Scientist: The target is the serum response factor homolog from the Meloidogyne incognita group, possibly just one domain of it: GAGSSNCILLPNGKKTKGRVKIKMEYIGNKLRRYTTFSKRKTGIMKKANELSTLTGTQVLLLVASETGHVYAFATSKLKPMILSEPGKQLIQNCLNATEVFPLFPF

The starting binder is an antibody Fv, with heavy (HC) and light (LC) chains each numbered sequentially: VH: QVQLVQSGGGVVQPRRSLRLSCAASGFTFSNYDMHWVRQAPGKGLEWVAVIWYDGSKKYYADSVKGRFTVSRDNSKNTLYLQMNSLRAEDTSVYYCARATLTIEVFDGSYFYLPTWGQGTLVTVSS VL: QPVLTQPPSASGSPGQRVTISCSGSSSNIGRGGVNWYQQLPGTAPKLLIYSNDFRSSGVPDRFSGSKSGTSASLAISGLQSEDEAVYYCAAGDSSLDFGMVFGGGTKLTVL

Folding the sequences together gives this model.
């Protein structure tokens, strides 16, 4: 069974320790940020794999860390986008490009 | 044209030092990780070292750790291998090679070496 | 140290199909991409196959790569005399932090 019991409701109807909503802001502490990145990246990679496996959909997920590491998941038809020489070159060019702000008409 | 041109090899006595150079042209050198791979006479290929595109990280084979230092000068498009405390078993042809971007798929790495230098012979003998 | 295992030699007659095996482990072939390099005598290695089964630019389609589990294979169909070379498989390894391991090489002789 599960490590903690959520099967019993308290008299006030409050469920046991449920998910605490995480504040959606940049994490300033470098160690905590790195740990959060690693955990969240692993989780979304698992979910991408589950989505494609369970529904037969084509999925591409690309994650570039602040330290320059590139992590990816791709289903068979989309693998060339991350594994072929032209695909890797496009990723490289994008990650190394200087940001250019689009011109907006007034 | 993508090109890696090597220099700095030669005959050297044990426990001495030697520095190899690898000059790059035809591509944006600072975008690519660089590797050293060696081949002892009559033997197979052995990976030696990698340095990241910006020089921030360096990794070495156990056989050369503490004795060899990889470095790069992106302003001169040049890769270096400083080889100290040389031993007879370091006798090899040394190749520099350009790596593609590493893509990690789950816990697996995908990269390869599409461009190699011509090789530089280092002979360590008494 | 992890190594990739290849037969030391292989041979075939012109026009035949030859397969070169490469055996590794879950720390290398079993988790990441396998590459194949051709080395002609006196020259630097040349990339043939990358990321398991992609052909490098200019490599004829008679060269093909495959991977299953912790093993990989290079197939050369329509064997020609200029295919005589040493062939190396290569992969990253979890112990090498962005480094790679090579197989011992297979010397292919065209009879």
């Amino acid at each position: 069974g599960a490590g903690s019991s959520n099967c019993i409701l308290l008299p006030n109807g409050k469920k046991t320790k449920g998910r605490v909503k995480i504040k959606m802001e940049y994490i300033g502490n470098k160690l905590r940020r790195y740990t959060t990145f690693s955990k969240r990246k692993t989780g979304i990679m698992k979910k991408a794999n589950e989505l494609s496996t369970l529904t037969g959909t084509q999925v591409l997920l690309l994650v570039a860390s602040e330290t320059g590491h590139v992590y990816a998941f791709a289903t068979s038809k989309l693998k060339p986008m991350i594994l072929s020489e032209p695909g890797k070159q496009l990723i490289q060019n994008c990650l190394n490009a200087t940001e250019v702000f689009p011109l907006f008409p007034f | 044209q993508v090109q890696l041109v090597q220099s700095g090899g030669g005959v050297v006595q044990p426990r001495r030092s030697l520095r190899l150079s690898c000059a790059a042209s035809g591509f944006t050198f600072s975008n690519y990780d660089m590797h050293w791979v060696r081949q002892a006479p009559g033997k197979g290929l052995e990976w030696v070292a990698v340095i990241w595109y910006d020089g921030s990280k360096k990794y070495y084979a156990d056989s050369v750790k503490g004795r060899f230092t990889v470095s790069r000068d992106n302003s001169k498009n040049t890769l270096y291998l400083q080889m100290n405390s040389l031993r007879a078993e370091d006798t090899s042809v040394y190749y520099c090679a350009r790596a593609t971007l590493t893509i990690e798929v789950f816990d697996g790495s995908y990269f390869y070496l599409p461009t190699w230098g011509q090789g530089t012979l280092v002979t360590v003998s008494s | 140290q992890p190594v990739l295992t290849q037969p030391p030699s292989a041979s075939g007659s012109p026009g035949q199909r030859v397969t070169i095996s490469c055996s590794g482990s879950s720390s290398n072939i079993g988790r990441g991409g396998v590459n194949w390099y051709q080395q002609l005598p006196g020259t630097a290695p040349k990339l043939l196959i990358y990321s398991n089964d992609f052909r490098s630019s200019g490599v004829p389609d008679r060269f093909s790569g495959s991977k299953s589990g912790t093993s990989a294979s290079l197939a050369i169909s329509g064997l020609q005399s200029e295919d005589e070379a040493v062939y190396y498989c290569a992969a990253g390894d979890s112990s090498l932090d962005f480094g790679m391991v090579f197989g011992g090489g297979t010397k292919l002789t065209v009879l």

Where does it sit?

Colleague: HC CDR3 lies along the target's strand around V70 to A72 and reaches helical residues including M45, I82 and K88. HC CDR1 meets target Q89, Q92 and N96, while LC CDR2 and its neighbors cover target P80 to E85. These structures and binding effects are computed, not measured, and may be mistaken.

Scientist: The first candidate is HC Y112I, in CDR3, where the tyrosine rests against target K88. How does it compare with the parent, our best design so far?

Colleague: It is a poorer predicted binder. The isoleucine makes no lasting contact and the antibody sits differently, so the cost may extend beyond the lost lysine contact.

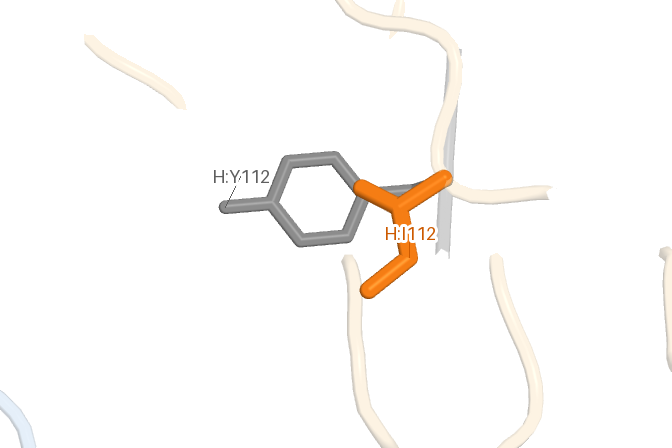
HC Y112I, with the old binder laid onto the new pose, the old side chain gray and the new one orange; target residues, blue in these close-ups, are too distant to be drawn. Throughout, dashed lines are the polar contacts of just the one model drawn; only those that persist from model to model count as bonds in the text.

Scientist: What about HC I103W? That CDR3 isoleucine nestles among target V70, I82 and K88.

Colleague: Predicted binding is greatly reduced, and the antibody cannot be placed reliably. Tryptophan is probably too bulky for this largely hydrophobic hollow.

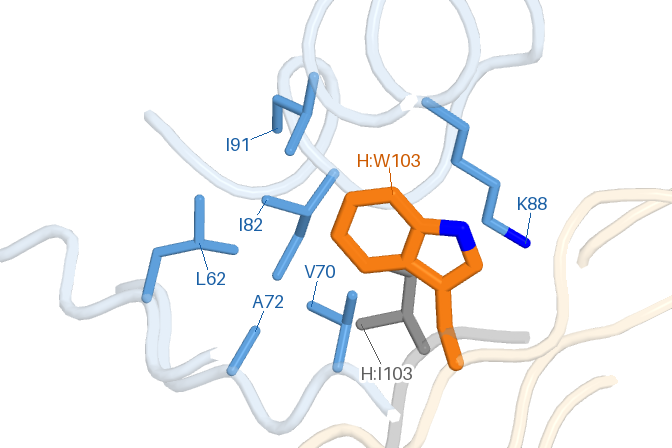
HC I103W with target V70, I82, K88 and nearby residues.

Scientist: HC T100, also in CDR3, touches and hydrogen-bonds to target K88. What does T100D do?

Colleague: It is predicted to impair binding. The aspartate forms a salt bridge with K88, but HC N31 loses target N96, and HC Y32 loses its bond to target Q89. Those losses seem to outweigh the charge pair.

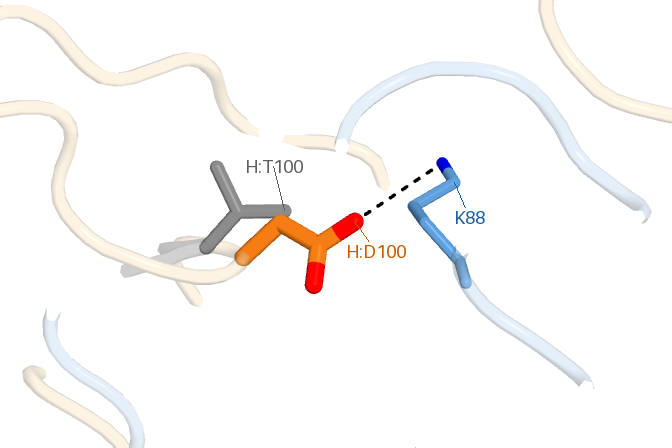
HC T100D with target K88, the old binder laid onto the new pose.

Scientist: Take HC Y32Q with LC S51R. The CDR1 tyrosine hydrogen-bonds to target Q89, and the CDR2 serine to the backbone of target L83.

Colleague: The pair is strongly disfavored by the calculation, and no trustworthy pose emerges. Arginine may crowd a spot where serine fits close to the backbone, but the two effects cannot be separated.

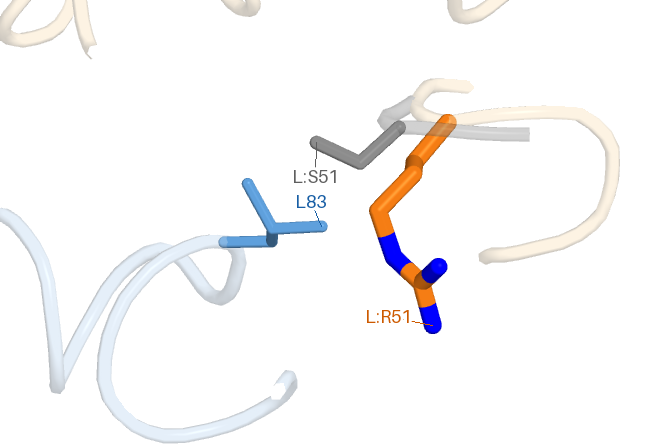
LC S51R with target L83.

Scientist: And HC T102N? This CDR3 threonine only grazes target V70.

Colleague: That is a better predicted binder, and it becomes the parent. The asparagine also just grazes V70, so the contacts do not explain the gain.

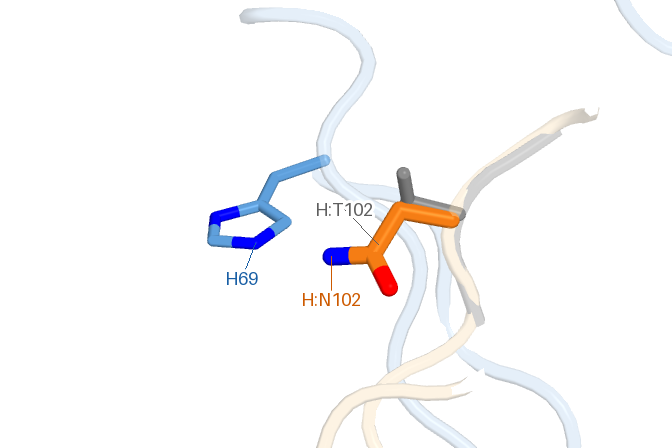
HC T102N with target H69.

Scientist: In LC CDR3, F98 leans against target H69. How does F98E fare?

Colleague: Predicted binding is improved, and the mutation joins T102N in the parent. The glutamate has no persistent target contact. The ring appears dispensable, and a polar group may suit this edge of the site, though the contacts give no clear reason.

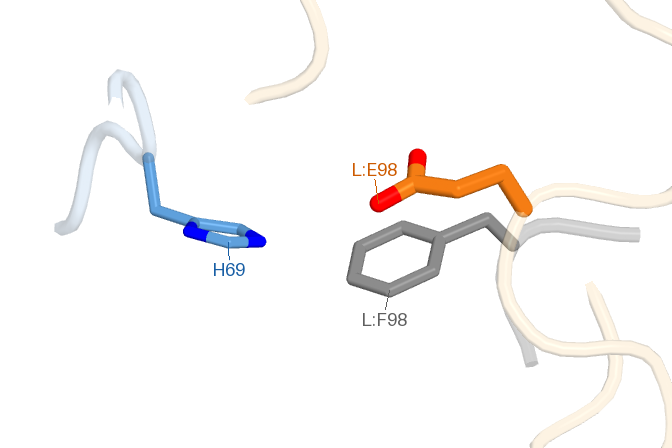
LC F98E with target H69.

Scientist: Next is HC Y32D with HC I103P. In this parent Y32 just brushes target Q89 and Q92, while I103 still sits among target V70, I82 and K88.

Colleague: This candidate comes out far behind in the prediction, with no reliable placement. Proline could distort the loop and fill the hollow poorly, although the aspartate may share the blame.

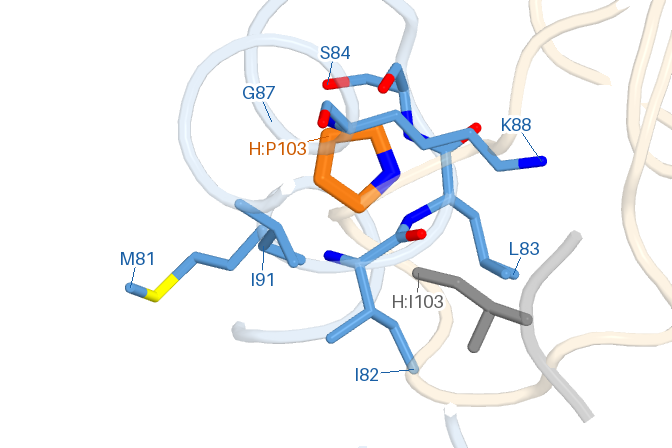
HC I103P, laid onto the earlier design's pose, with target I82, K88, I91 and nearby residues.

Scientist: What about HC E104M? The glutamate lies against target Y71, and its backbone hydrogen-bonds to the backbone of target V70 and A72.

Colleague: Predicted binding is essentially unchanged, so the parent stays. Methionine keeps all those contacts, and HC W52 now touches target G68. This strand-like pairing uses main-chain atoms, which probably makes the charge unimportant.

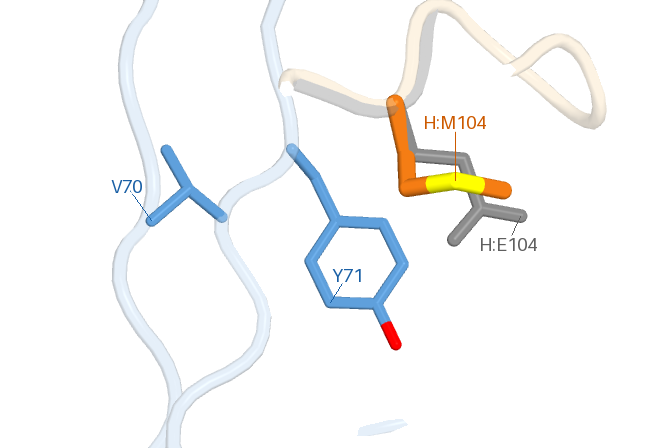
HC E104M with target V70 and Y71.

Scientist: Now consider HC Y112S with LC S56H. Here Y112 hydrogen-bonds to target E85, and S56, in CDR2, has no regular contact.

Colleague: The pair is favored by the calculation, and both mutations enter the parent. HC S112 makes no lasting contact, while LC H56 lies against E85 and hydrogen-bonds to it. The light chain appears to take over that glutamate, which may make the tyrosine expendable here, unlike with Y112I. Neither mutation can be credited alone.

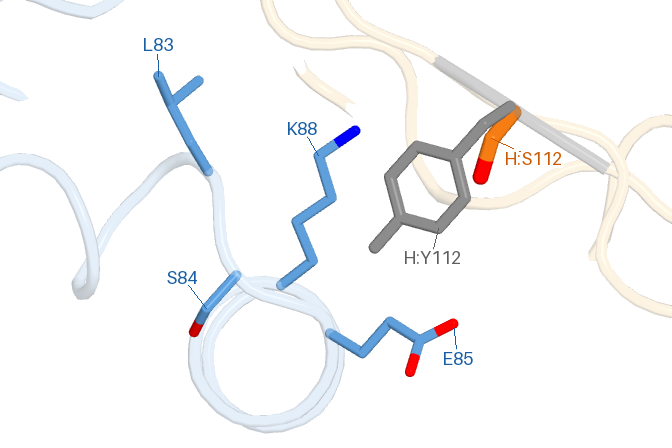
HC Y112S with target L83, S84, E85 and K88.

Scientist: In the new parent, HC Y32 hydrogen-bonds to target Q89 and rests on Q92. What happens with Y32H?

Colleague: It comes out about level in the prediction and is not kept. The histidine holds neither contact, suggesting that they contribute little.

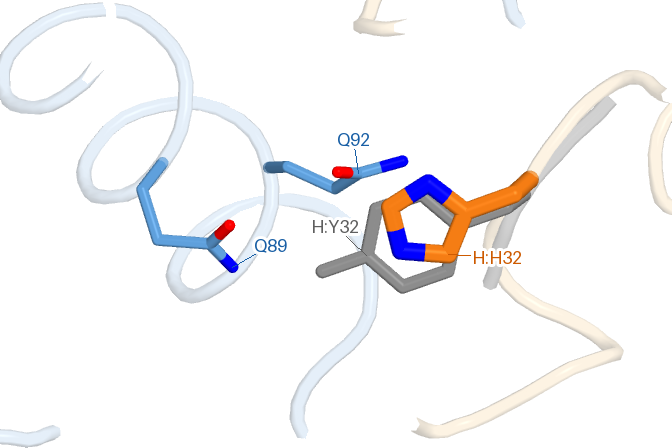
HC Y32H with target Q89 and Q92.

Scientist: HC Y110, in CDR3, covers target L83, and its backbone hydrogen-bonds to target K88. How about Y110D?

Colleague: It is a much poorer predicted binder. Aspartate retains both contacts and adds a salt bridge to K88, which HC L101 now touches too. However, LC S51 loses its bond to target L83, and LC H56 no longer lies against target E85. A small charged group probably covers leucine poorly and unsettles the neighboring light chain.

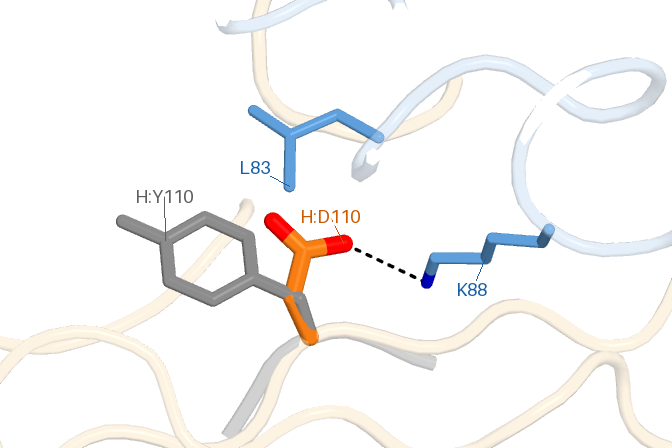
HC Y110D with target L83 and K88.

Scientist: And HC T100W, replacing the threonine that hydrogen-bonds to target K88?

Colleague: Predicted binding is sharply reduced. The tryptophan leans on target E85 instead, LC H56 loses its close fit there, and HC N31 loses its bond to target N96. Together with T100D, this suggests that the position suits a small, neutral hydrogen-bonding side chain.

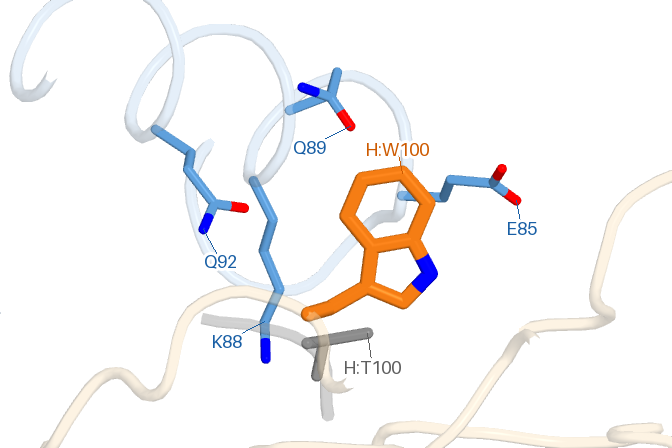
HC T100W with target E85, K88, Q89 and Q92.

Scientist: HC F106, in CDR3, fits against target M45, N49 and F73. What does F106I do?

Colleague: The calculation disfavors it. Isoleucine leaves those residues and only skims target A72. Hydrophobicity alone seems insufficient without the ring's reach and broad face.

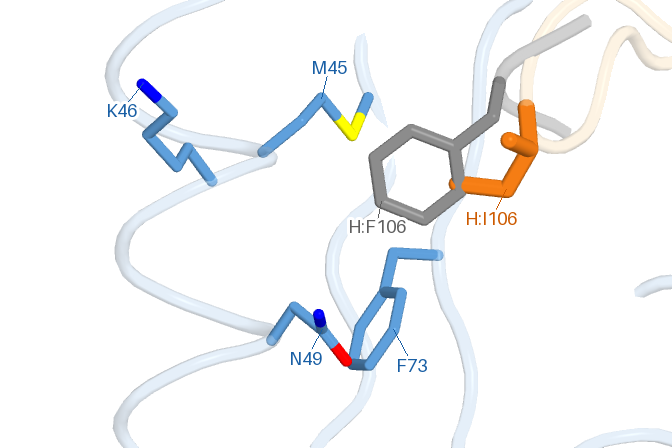
HC F106I with target M45, K46, N49 and F73.

Scientist: What about HC Y32G, removing the side chain that meets target Q89 and Q92?

Colleague: Predicted binding is about the same, and the parent is retained. Glycine makes no consistent contact, which again suggests that this tyrosine carries little weight.

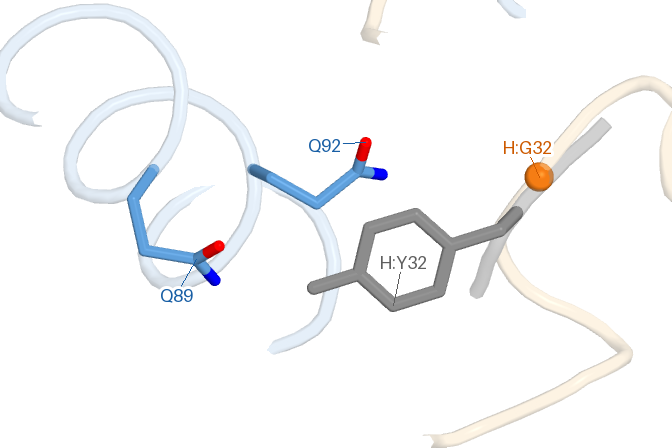
HC Y32G with target Q89 and Q92.

Scientist: LC Y50 is a framework residue that lies over target S84 and E85 and hydrogen-bonds to the E85 backbone. How does Y50F compare?

Colleague: It is predicted to impair binding severely. The ring now touches target L83 and S84, without the hydrogen bond. HC R98 gains a salt bridge to E85, and HC T100 and L101 press against target K88, but HC CDR1 loses contacts with target Q92 and N96. Since only a hydroxyl is removed, that group probably helps position the whole antibody.

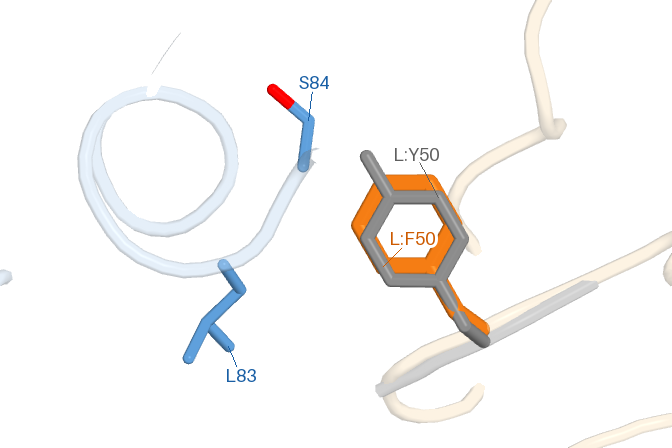
LC Y50F with target L83 and S84, the old binder laid onto the new pose.

Scientist: Suppose HC Y32Q is paired with LC S51L. The tyrosine contacts target Q89 and Q92, and the serine bonds to the target L83 backbone.

Colleague: That candidate falls far behind in the prediction. Glutamine keeps the Q89 bond, while leucine touches L83 without hydrogen-bonding. LC F54 comes away from target P80, L83 and S84, and new HC contacts with target K88, N93 and N96 apparently fail to compensate. Because HC position 32 tolerates histidine and glycine, S51L is the likelier cause, though it is not isolated.

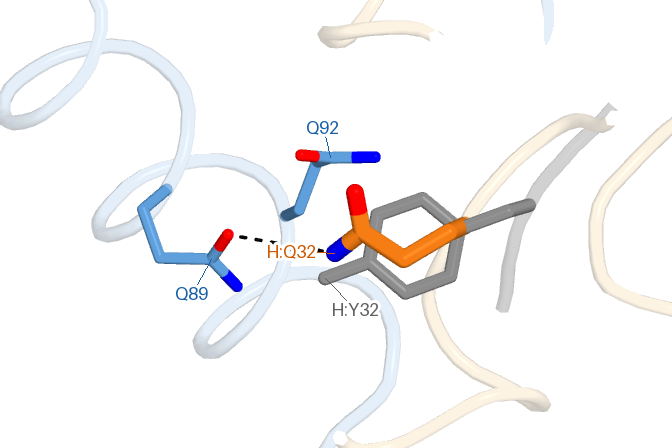
HC Y32Q with target Q89 and Q92.

Scientist: What of LC Y50K with LC E98L? Y50 holds target S84 and E85, including that backbone bond, and E98 just brushes target H69.

Colleague: The calculation strongly disfavors them. Lysine only skims target L83 to E85, and leucine has no lasting contact. HC R98 pairs with E85, but LC S51 loses its bond to L83, and HC N31 its bond to target Q92. Given Y50F, losing the tyrosine is a plausible cause, although E98L may contribute.

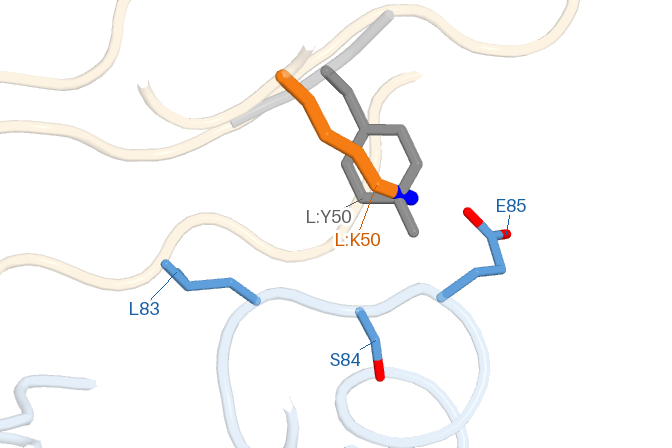
LC Y50K with target L83, S84 and E85.

Scientist: Which design is best overall?

Colleague: It carries HC T102N and Y112S with LC S56H and F98E. It is a far better predicted binder than the start, and its interface is modelled with confidence. Its sequence is: VH: QVQLVQSGGGVVQPRRSLRLSCAASGFTFSNYDMHWVRQAPGKGLEWVAVIWYDGSKKYYADSVKGRFTVSRDNSKNTLYLQMNSLRAEDTSVYYCARATLNIEVFDGSYFSLPTWGQGTLVTVSS VL: QPVLTQPPSASGSPGQRVTISCSGSSSNIGRGGVNWYQQLPGTAPKLLIYSNDFRHSGVPDRFSGSKSGTSASLAISGLQSEDEAVYYCAAGDSSLDEGMVFGGGTKLTVL

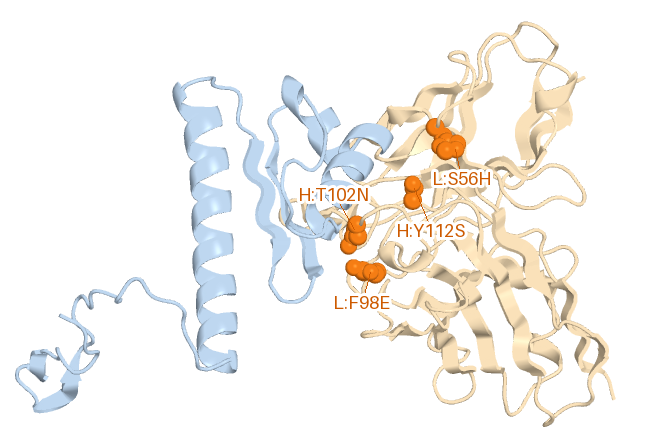
The whole final complex, with the target pale blue, the binder pale orange and the side chains that differ from the start as orange spheres.

Scientist: So what does this target want from a binder?

Colleague: The predictions favor a closely fitting HC CDR3: a small, neutral hydrogen-bonding residue at 100, a medium aliphatic one at 103, and aromatic rings at 106 and 110. HC 104 pairs with the target strand through its backbone and accepts glutamate or methionine, while HC 32 is also tolerant.

Along target L83 to E85, they favor the tyrosine hydroxyl at LC 50, probably a small serine at LC 51, and histidine at LC 56 together with serine at HC 112. Asparagine at HC 102 and glutamate at LC 98 are favored for reasons that remain unclear.

They argue against tryptophan at HC 100 or 103, against aspartate at HC 100 or 110 despite its salt bridge to target K88, and against giving up the light chain's hydrogen bonds to the target backbone.